# Fitting an antibody to a HicB family antitoxin

A phenylalanine juts from a strand of our target, with antibody side chains gathered around it. The target is a type II toxin-antitoxin system HicB family antitoxin from Cyanobacteriota, and the binder is an antibody Fv.

Target sequence: MVQEVTRDEPLYSCIVPLNSLTGNQEEELTTFGTSAQKAITQAEQILANNYCCDAAKIQKLMKLSRIEYLSPWCSPSEI

Starting design: VH: QVQLQQSGAELARPGASVKLSCKASGYVFTQYLMQWLKQRPGQGLEWIGAISPALGITKFTQKFKDKATLTADKSSTTAYMQLSSLASEDSAVYYCARFNVRYFQFDYWGQGTTLTVSS VL: QAVVTQESALTTSPGETVTLTCRSSTGAVTEGQGANWVQEKPDHLFTGLIGGTSSRVPGVPARFSGSLIGDKAALIITGAQTEDEAIYFCALGINKVWVFGGGTKLTVL

The predicted pose of the binder on its target:
Amino acid sequence: MVQEVTRDEPLYSCIVPLNSLTGNQEEELTTFGTSAQKAITQAEQILANNYCCDAAKIQKLMKLSRIEYLSPWCSPSEI
Amino acid sequence: QVQLQQSGAELARPGASVKLSCKASGYVFTQYLMQWLKQRPGQGLEWIGAISPALGITKFTQKFKDKATLTADKSSTTAYMQLSSLASEDSAVYYCARFNVRYFQFDYWGQGTTLTVSS
Amino acid sequence: QAVVTQESALTTSPGETVTLTCRSSTGAVTEGQGANWVQEKPDHLFTGLIGGTSSRVPGVPARFSGSLIGDKAALIITGAQTEDEAIYFCALGINKVWVFGGGTKLTVL
Repeated sequence: MVQEVTRDEPLYSCIVPLNSLTGNQEEELTTFGTSAQKAITQAEQILANNYCCDAAKIQKLMKLSRIEYLSPWCSPSEI
Repeated sequence: QVQLQQSGAELARPGASVKLSCKASGYVFTQYLMQWLKQRPGQGLEWIGAISPALGITKFTQKFKDKATLTADKSSTTAYMQLSSLASEDSAVYYCARFNVRYFQFDYWGQGTTLTVSS
Repeated sequence: QAVVTQESALTTSPGETVTLTCRSSTGAVTEGQGANWVQEKPDHLFTGLIGGTSSRVPGVPARFSGSLIGDKAALIITGAQTEDEAIYFCALGINKVWVFGGGTKLTVL
């Protein structure tokens, strides 16, 4: 039987490496949103508020981030 | 030190509802998904669905969309699954499992909650 | 309806390399299906081993590895140990849901 998920809201993740802030190569910030931009915005807000990053530093970190559509939470991104 | 502590065994009657809990500790609750699975005696695992604690949005298989409700409480870092209209086929062990979206891993599992539905 | 198929049982000896496989009824297993391997020991003790085909969960011994081999996902135990005696489930993301195999009972004699 093919089982389909319900409440078919899209889910995106944004994963920002934090090694330049913490020195830990494996430390990452993960945020979620129902669109890529919402996930990105959440990450930017946390970097500003919780890590005290200025706009230039946020821009630099976001260039290293990984944004994925999680299709549909059950399998890796097809991109 | 990641830990998922599930609520204790449940005994319920047909037609009732039950709410199972999964208390998470040792990690940032909103940075992971929480998955729920069912294991009937002598059978393998069956995926029920998942919740994003960050967003409160959920996904279910078609089989469970009218049976299960998933919620999460960020302040207590606890995920919940409510099962409704219980029947004998709902007797099973239910697991919560953390899901790491970076590596696509069901990495840490709760100890399971046994539900027995009997008349 | 998608079915994930595993060997029902395998027997190995300490020090040997054993390969468990995971086949999809829908076709060849792909990286996008995010193959997971999970170990069940007695009294319903579940431990994640691998996800995303090959990414080992932190703390899992290096003797466990995952890959795609031919049309299947595979869990390879290099130098099996007696404590590896367990049931191993694979899971694949198929048609927007996770589908678990029936599990492989590994006996280590």

All structures and binding outcomes here are computed predictions, not measurements. HC and LC mark the binder's heavy and light chains, each numbered sequentially.

That phenylalanine, target Phe32, starts out against HC Leu33, Leu55 and Val101. On the flanks, HC Lys59 forms a salt bridge with target Asp8, and HC Arg102 with target Glu28.

## 1. LC G34I

Does LC G34I, in CDR-L1, disrupt association with the target?

Result: No, predicted association is unaffected. Glycine grazes target Pro76, while isoleucine rests against Cys74 and Ser75. Losses elsewhere, including the HC Lys59 salt bridge, may cancel that gain. Glycine stays.

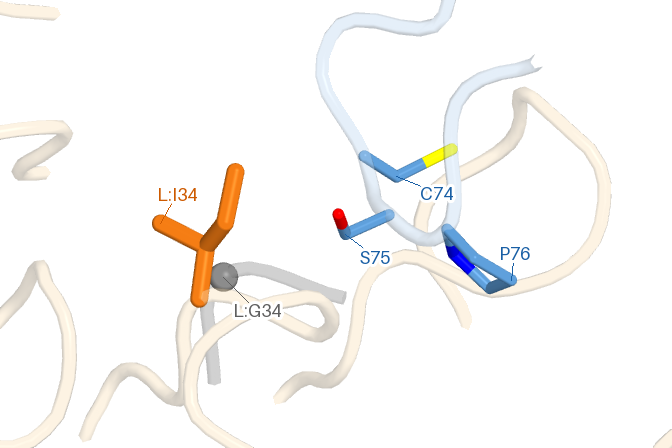
LC G34I, with the old residue in gray, the new in orange, and target Cys74, Ser75 and Pro76 in blue. Only one of the repeated predictions is pictured each time, with dashes for its possible hydrogen bonds; only those that persist from model to model count as bonds in the text.

## 2. LC V97H

Does the LC V97H variant still hold onto the target as well as before?

Result: Yes, about as well, by prediction. This CDR-L3 valine only brushes target Gln3, Val5 and Cys74, so little is lost when histidine finds no lasting contact. The starting design stands.

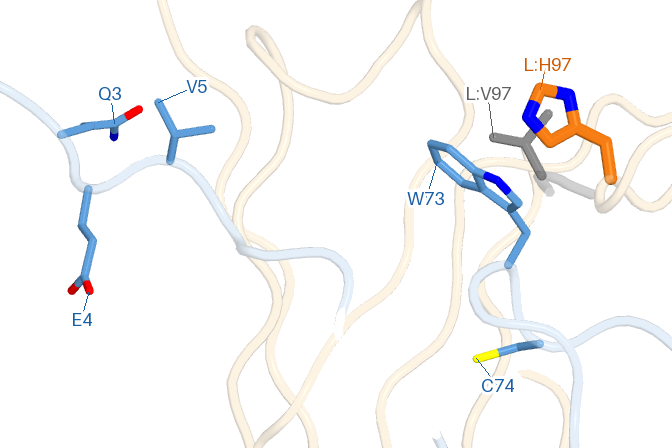
LC V97H with target Gln3, Val5 and Cys74.

## 3. LC V97Y

What would you expect from a larger ring here, LC V97Y?

Result: Expect roughly unchanged binding. The binder shifts, and tyrosine trades valine's faint contacts for an equally faint one with target Pro72. The substitution is not kept.

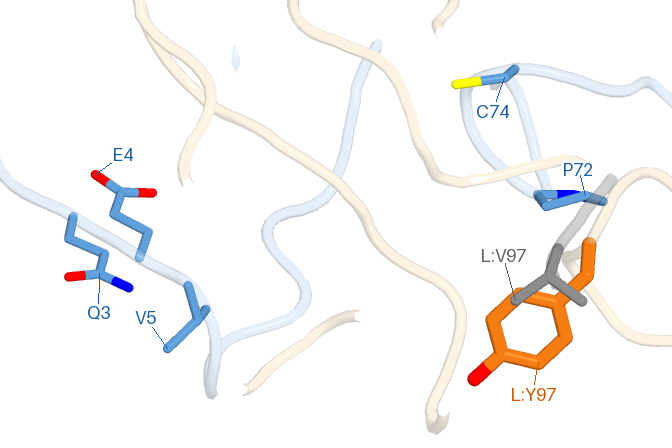
LC V97Y with target Gln3, Val5, Pro72 and Cys74.

## 4. HC Y32H

Is HC Y32H, in CDR-H1, likely to harm binding?

Result: No, it is predicted to be neutral. Either ring only skims target Phe32. HC Arg102 gains contact with target Arg66 to no evident benefit, and tyrosine stays.

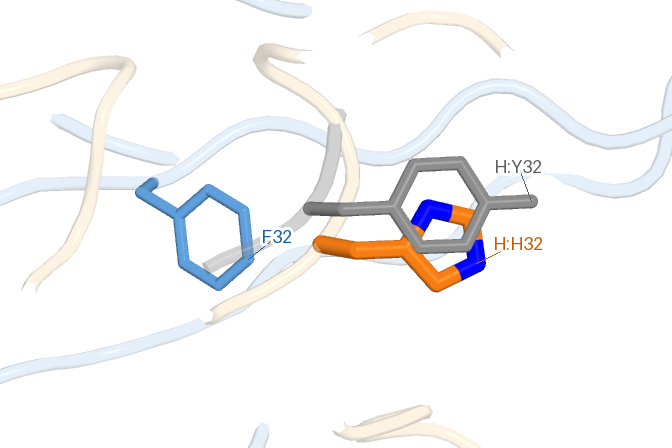
HC Y32H with target Phe32.

## 5. HC S52A

Does HC S52A, in CDR-H2, sacrifice binding strength?

Result: No, predicted strength improves. Serine lightly touches target Phe32 and Trp73, whereas alanine settles against Leu11. Shedding a hydroxyl probably suits these nonpolar neighbors, even though the HC Lys59 salt bridge and a hydrogen bond from LC Trp98 to target Cys74 disappear. This variant becomes the best design so far.

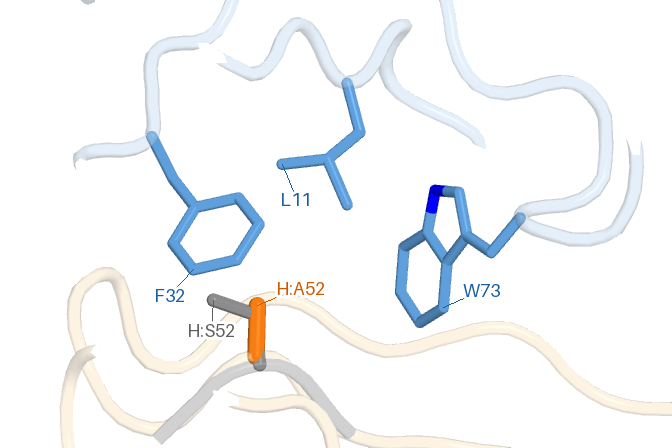
HC S52A with target Leu11, Phe32 and Trp73.

## 6. HC I57L

How does predicted affinity change with HC I57L, further along CDR-H2?

Result: It holds steady. Isoleucine's glancing contacts give way to firmer ones with target Glu9 and Trp73, and the HC Lys59 salt bridge returns. These gains bring no clear advantage, so isoleucine remains.

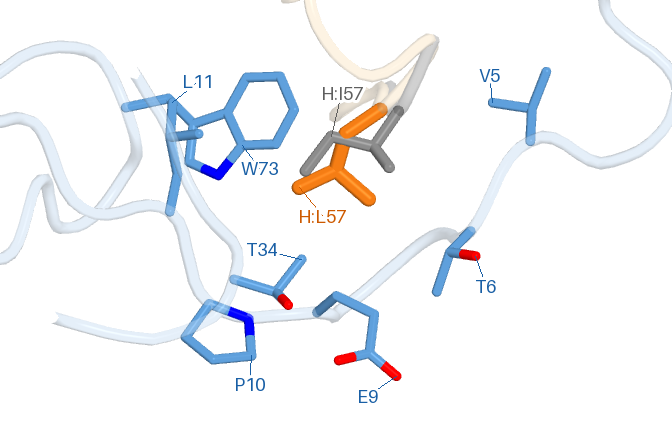
HC I57L with target Glu9, Leu11 and Trp73.

## 7. HC I51W

Does HC I51W, in the same loop, disrupt association?

Result: Yes, modelled association weakens. Both side chains merely graze target Trp73, and contacts elsewhere, including the HC Lys59 salt bridge, are actually gained. The contacts do not explain the decline; perhaps the bulky ring fits poorly within the antibody. The variant is dropped.

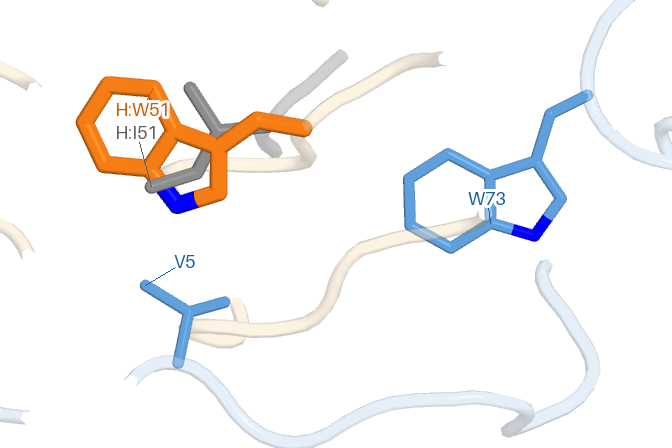
HC I51W with target Val5 and Trp73.

## 8. HC L55A

With HC L55A in CDR-H2, does the binder hold on as well as before?

Result: No, it is predicted to hold on far less well. Leucine lies against target Phe32 and Gly33, while alanine scarcely reaches Phe32. HC Ala52 switches from target Leu11 to Phe32, and HC Ile57 meets target Gly33 and Thr34, but they apparently cannot replace leucine's fit. Leucine stays.

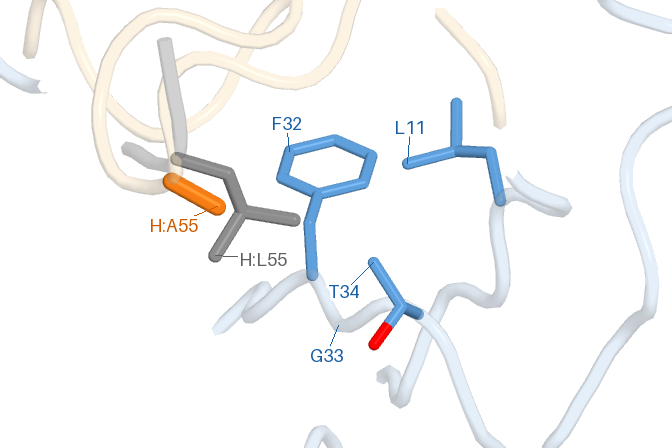
HC L55A with target Leu11, Phe32, Gly33 and Thr34.

## 9. HC V101M

What would you expect from HC V101M, in CDR-H3?

Result: Expect much weaker binding. Methionine meets target Phe32 and Leu70 just as valine does, while HC Leu33 loses target Leu11. That hardly accounts for so large a drop; a compact, branched side chain may fit this spot better than a long one. Valine is retained.

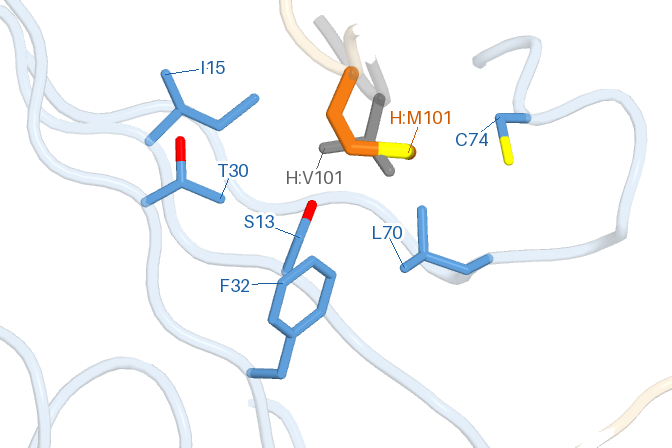
HC V101M with target Ile15, Phe32 and Leu70.

## 10. HC A52V

Is HC A52V, back in CDR-H2, likely to be harmful?

Result: No, the prediction is neutral. Valine keeps alanine's contact with target Leu11 and adds Phe32. The position seems to accept either small nonpolar residue, and alanine carries forward.

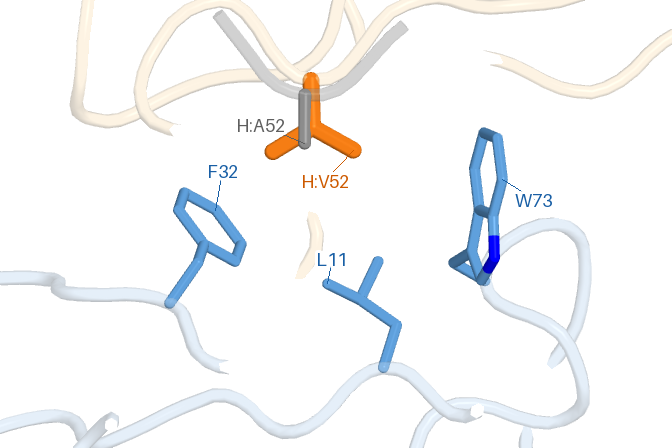
HC A52V with target Leu11, Phe32 and Trp73.

## 11. HC R102K

Does HC R102K, in CDR-H3, sacrifice binding strength?

Result: No, computed strength is preserved. Lysine keeps both the contact with target Ile15 and the salt bridge to Glu28, suggesting that either positive side chain serves. Arginine's close approach to the like-charged target Arg66 disappears, without clear benefit. Arginine stays.

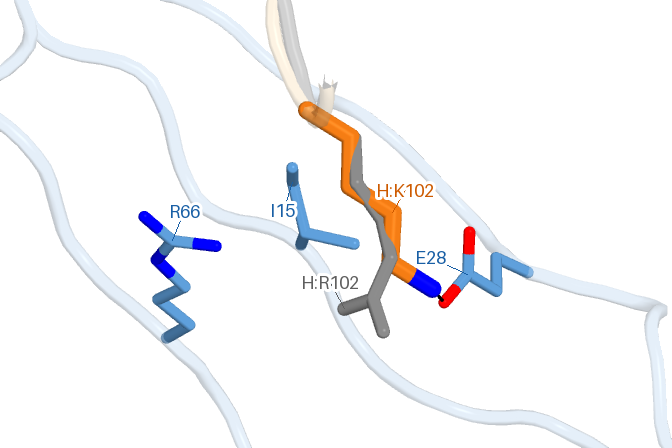
HC R102K with target Ile15, Glu28 and Arg66.

## 12. HC V101Y

What happens to predicted affinity with HC V101Y?

Result: It falls sharply. Valine nestles against target Phe32 and Leu70, but the tyrosine variant cannot be placed reliably, so its contacts are unknown. Taken with methionine, this suggests limited room at this CDR-H3 position. Valine remains.

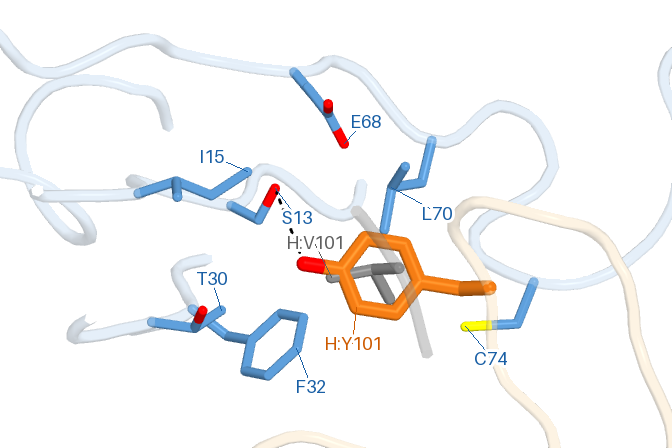
HC V101Y with target Ile15, Phe32 and Leu70.

## 13. HC L55Y

Does HC L55Y disrupt association with the target?

Result: Yes, predicted association is severely disrupted. No trustworthy arrangement emerges to compare with leucine's seat on target Phe32 and Gly33. Since smaller and larger replacements both fare badly, this CDR-H2 position probably depends on leucine's size and shape. The variant is discarded.

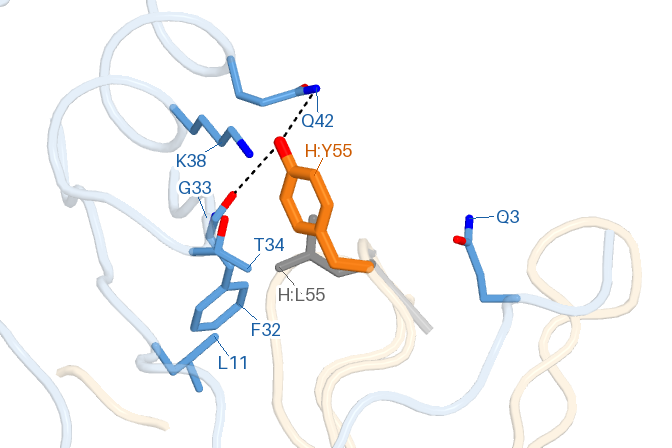
HC L55Y with target Leu11, Phe32, Gly33 and Thr34.

## 14. HC T58L

Does the HC T58L variant, altered in CDR-H2, hold on as well as before?

Result: No, its predicted hold is weaker. Threonine brushes target Thr6, Arg7, Asp8 and Trp73. Leucine presses against target Val5 and Arg7 and forms a backbone hydrogen bond with Thr6. These closer contacts leave the decline unexplained, and threonine stays.

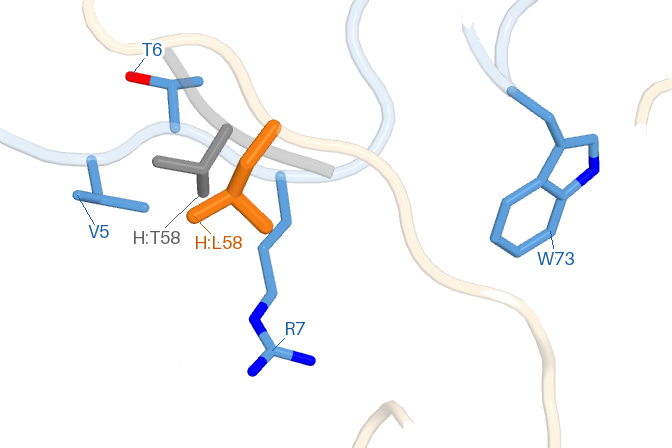
HC T58L with target Val5, Thr6, Arg7 and Trp73.

## 15. HC T30V

What would you expect from HC T30V, in CDR-H1?

Result: Expect about the same binding. A methyl replaces a hydroxyl, but both residues have only marginal contact with target Phe32, probably too little for polarity to matter. The best design so far is unchanged.

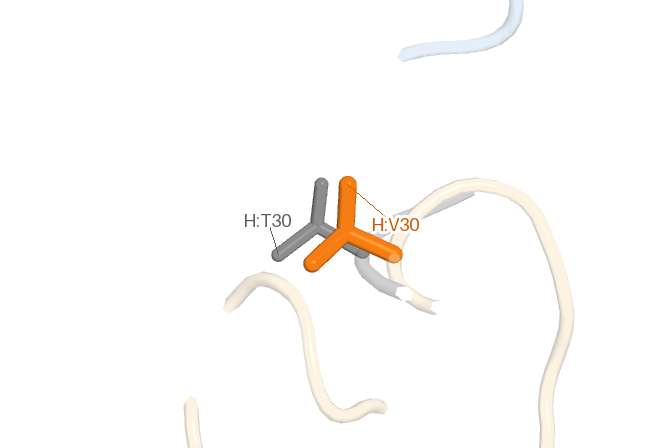
HC T30V, with no target residue close enough to be drawn.

## 16. HC N100R

Is HC N100R, in CDR-H3, likely to harm binding?

Result: No, it is predicted to be beneficial. Asparagine has no stable partner, whereas arginine forms salt bridges with target Glu26 and Glu28 and a hydrogen bond to the Glu26 backbone. Its reach and positive charge plausibly suit this acidic patch.

The binder also shifts, which may contribute. HC Thr58 gains a backbone hydrogen bond with target Arg7, HC Lys59 regains its salt bridge, and the charge of HC Arg102 no longer crowds target Arg66. Meanwhile, HC Leu33 loses its packing with target Leu11, and LC Trp98 with target Cys74. This variant becomes the best design so far.

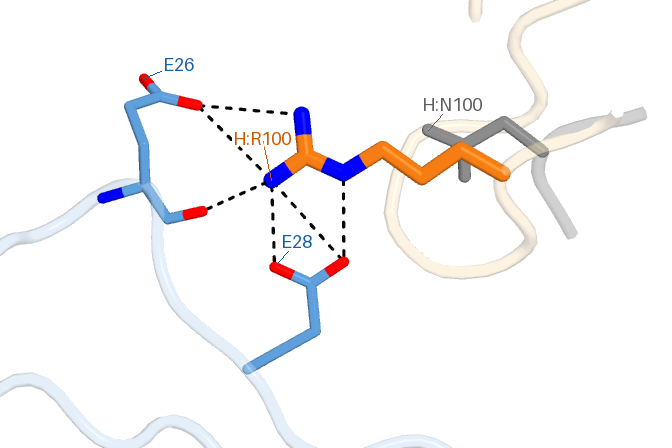
HC N100R with target Glu26 and Glu28.

## 17. LC K96G

Does LC K96G, in CDR-L3, sacrifice binding strength?

Result: No, predicted strength is preserved. Lysine lies against target Trp73, which glycine hardly reaches. New contacts may compensate: HC Trp47 meets target Trp73, and LC Trp98 meets target Ser75. Lysine is kept.

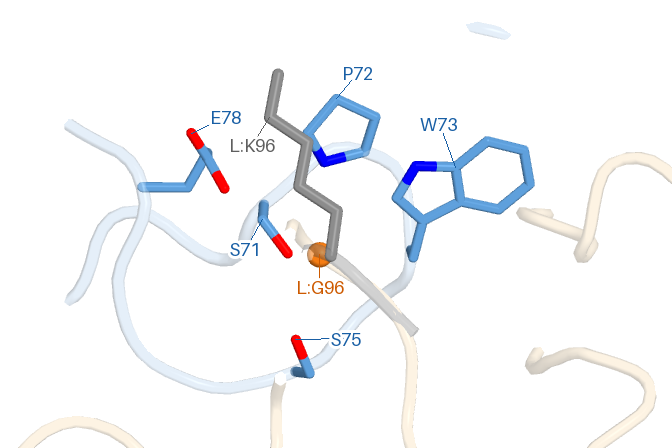
LC K96G with target Pro72, Trp73 and Ser75.

## 18. LC V97I

How does predicted affinity respond to LC V97I, next door?

Result: It holds steady. Valine grazes target Trp73, and isoleucine has no persistent contact. HC Ile57 loses target Leu11, and HC Thr58 loses target Thr6 and Arg7, at no apparent cost. Valine stays.

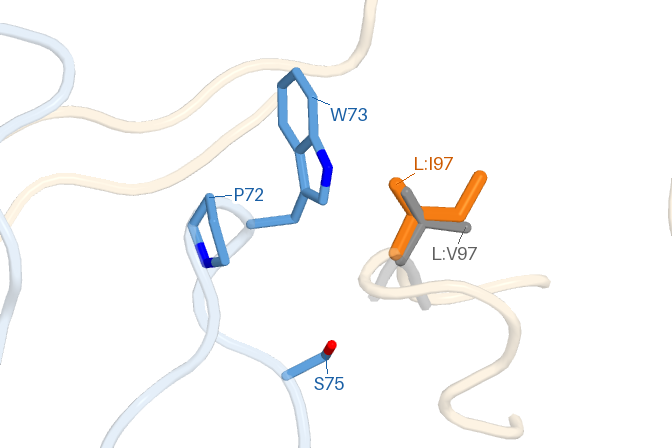
LC V97I with target Pro72, Trp73 and Ser75.

## What does this target want from a binder?

The best design overall carries HC S52A and HC N100R, and its predicted binding is far better than that of the starting design.

Final design: VH: QVQLQQSGAELARPGASVKLSCKASGYVFTQYLMQWLKQRPGQGLEWIGAIAPALGITKFTQKFKDKATLTADKSSTTAYMQLSSLASEDSAVYYCARFRVRYFQFDYWGQGTTLTVSS VL: QAVVTQESALTTSPGETVTLTCRSSTGAVTEGQGANWVQEKPDHLFTGLIGGTSSRVPGVPARFSGSLIGDKAALIITGAQTEDEAIYFCALGINKVWVFGGGTKLTVL

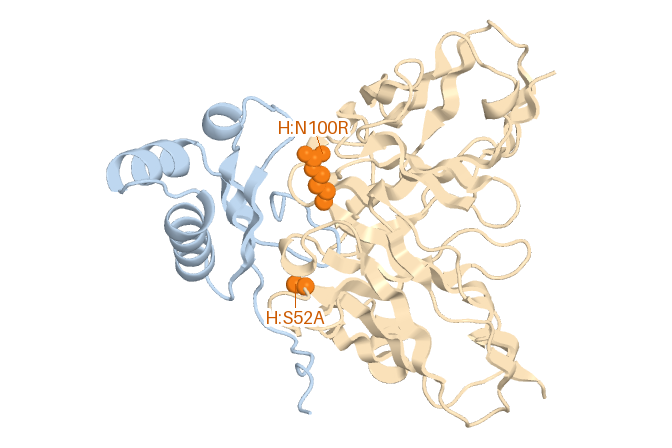
The whole final complex, with the target pale blue, the binder pale orange, and side chains that differ from the start as orange spheres.

The predictions favor closely fitted nonpolar side chains around target Phe32. HC Leu55 covers target Phe32 and Gly33, HC Val101 sits among target Ile15, Phe32 and Leu70, and alanine or valine at HC position 52 meets target Leu11.

Beside that patch, they favor long, positive side chains: arginine at HC position 100 for target Glu26 and Glu28, and arginine at HC position 102, where lysine does as well when tried before HC N100R. The salt bridge from HC Lys59 to target Asp8 comes and goes without tracking the outcome. LC Trp98 and HC Phe104 line the target loop from Trp73 to Pro76, though neither is varied, and every light-chain substitution tried is about neutral.

The predictions disfavor shrinking or enlarging HC Leu55, enlarging HC Val101, and adding bulk at HC positions 51 and 58, even where that bulk brings extra contacts.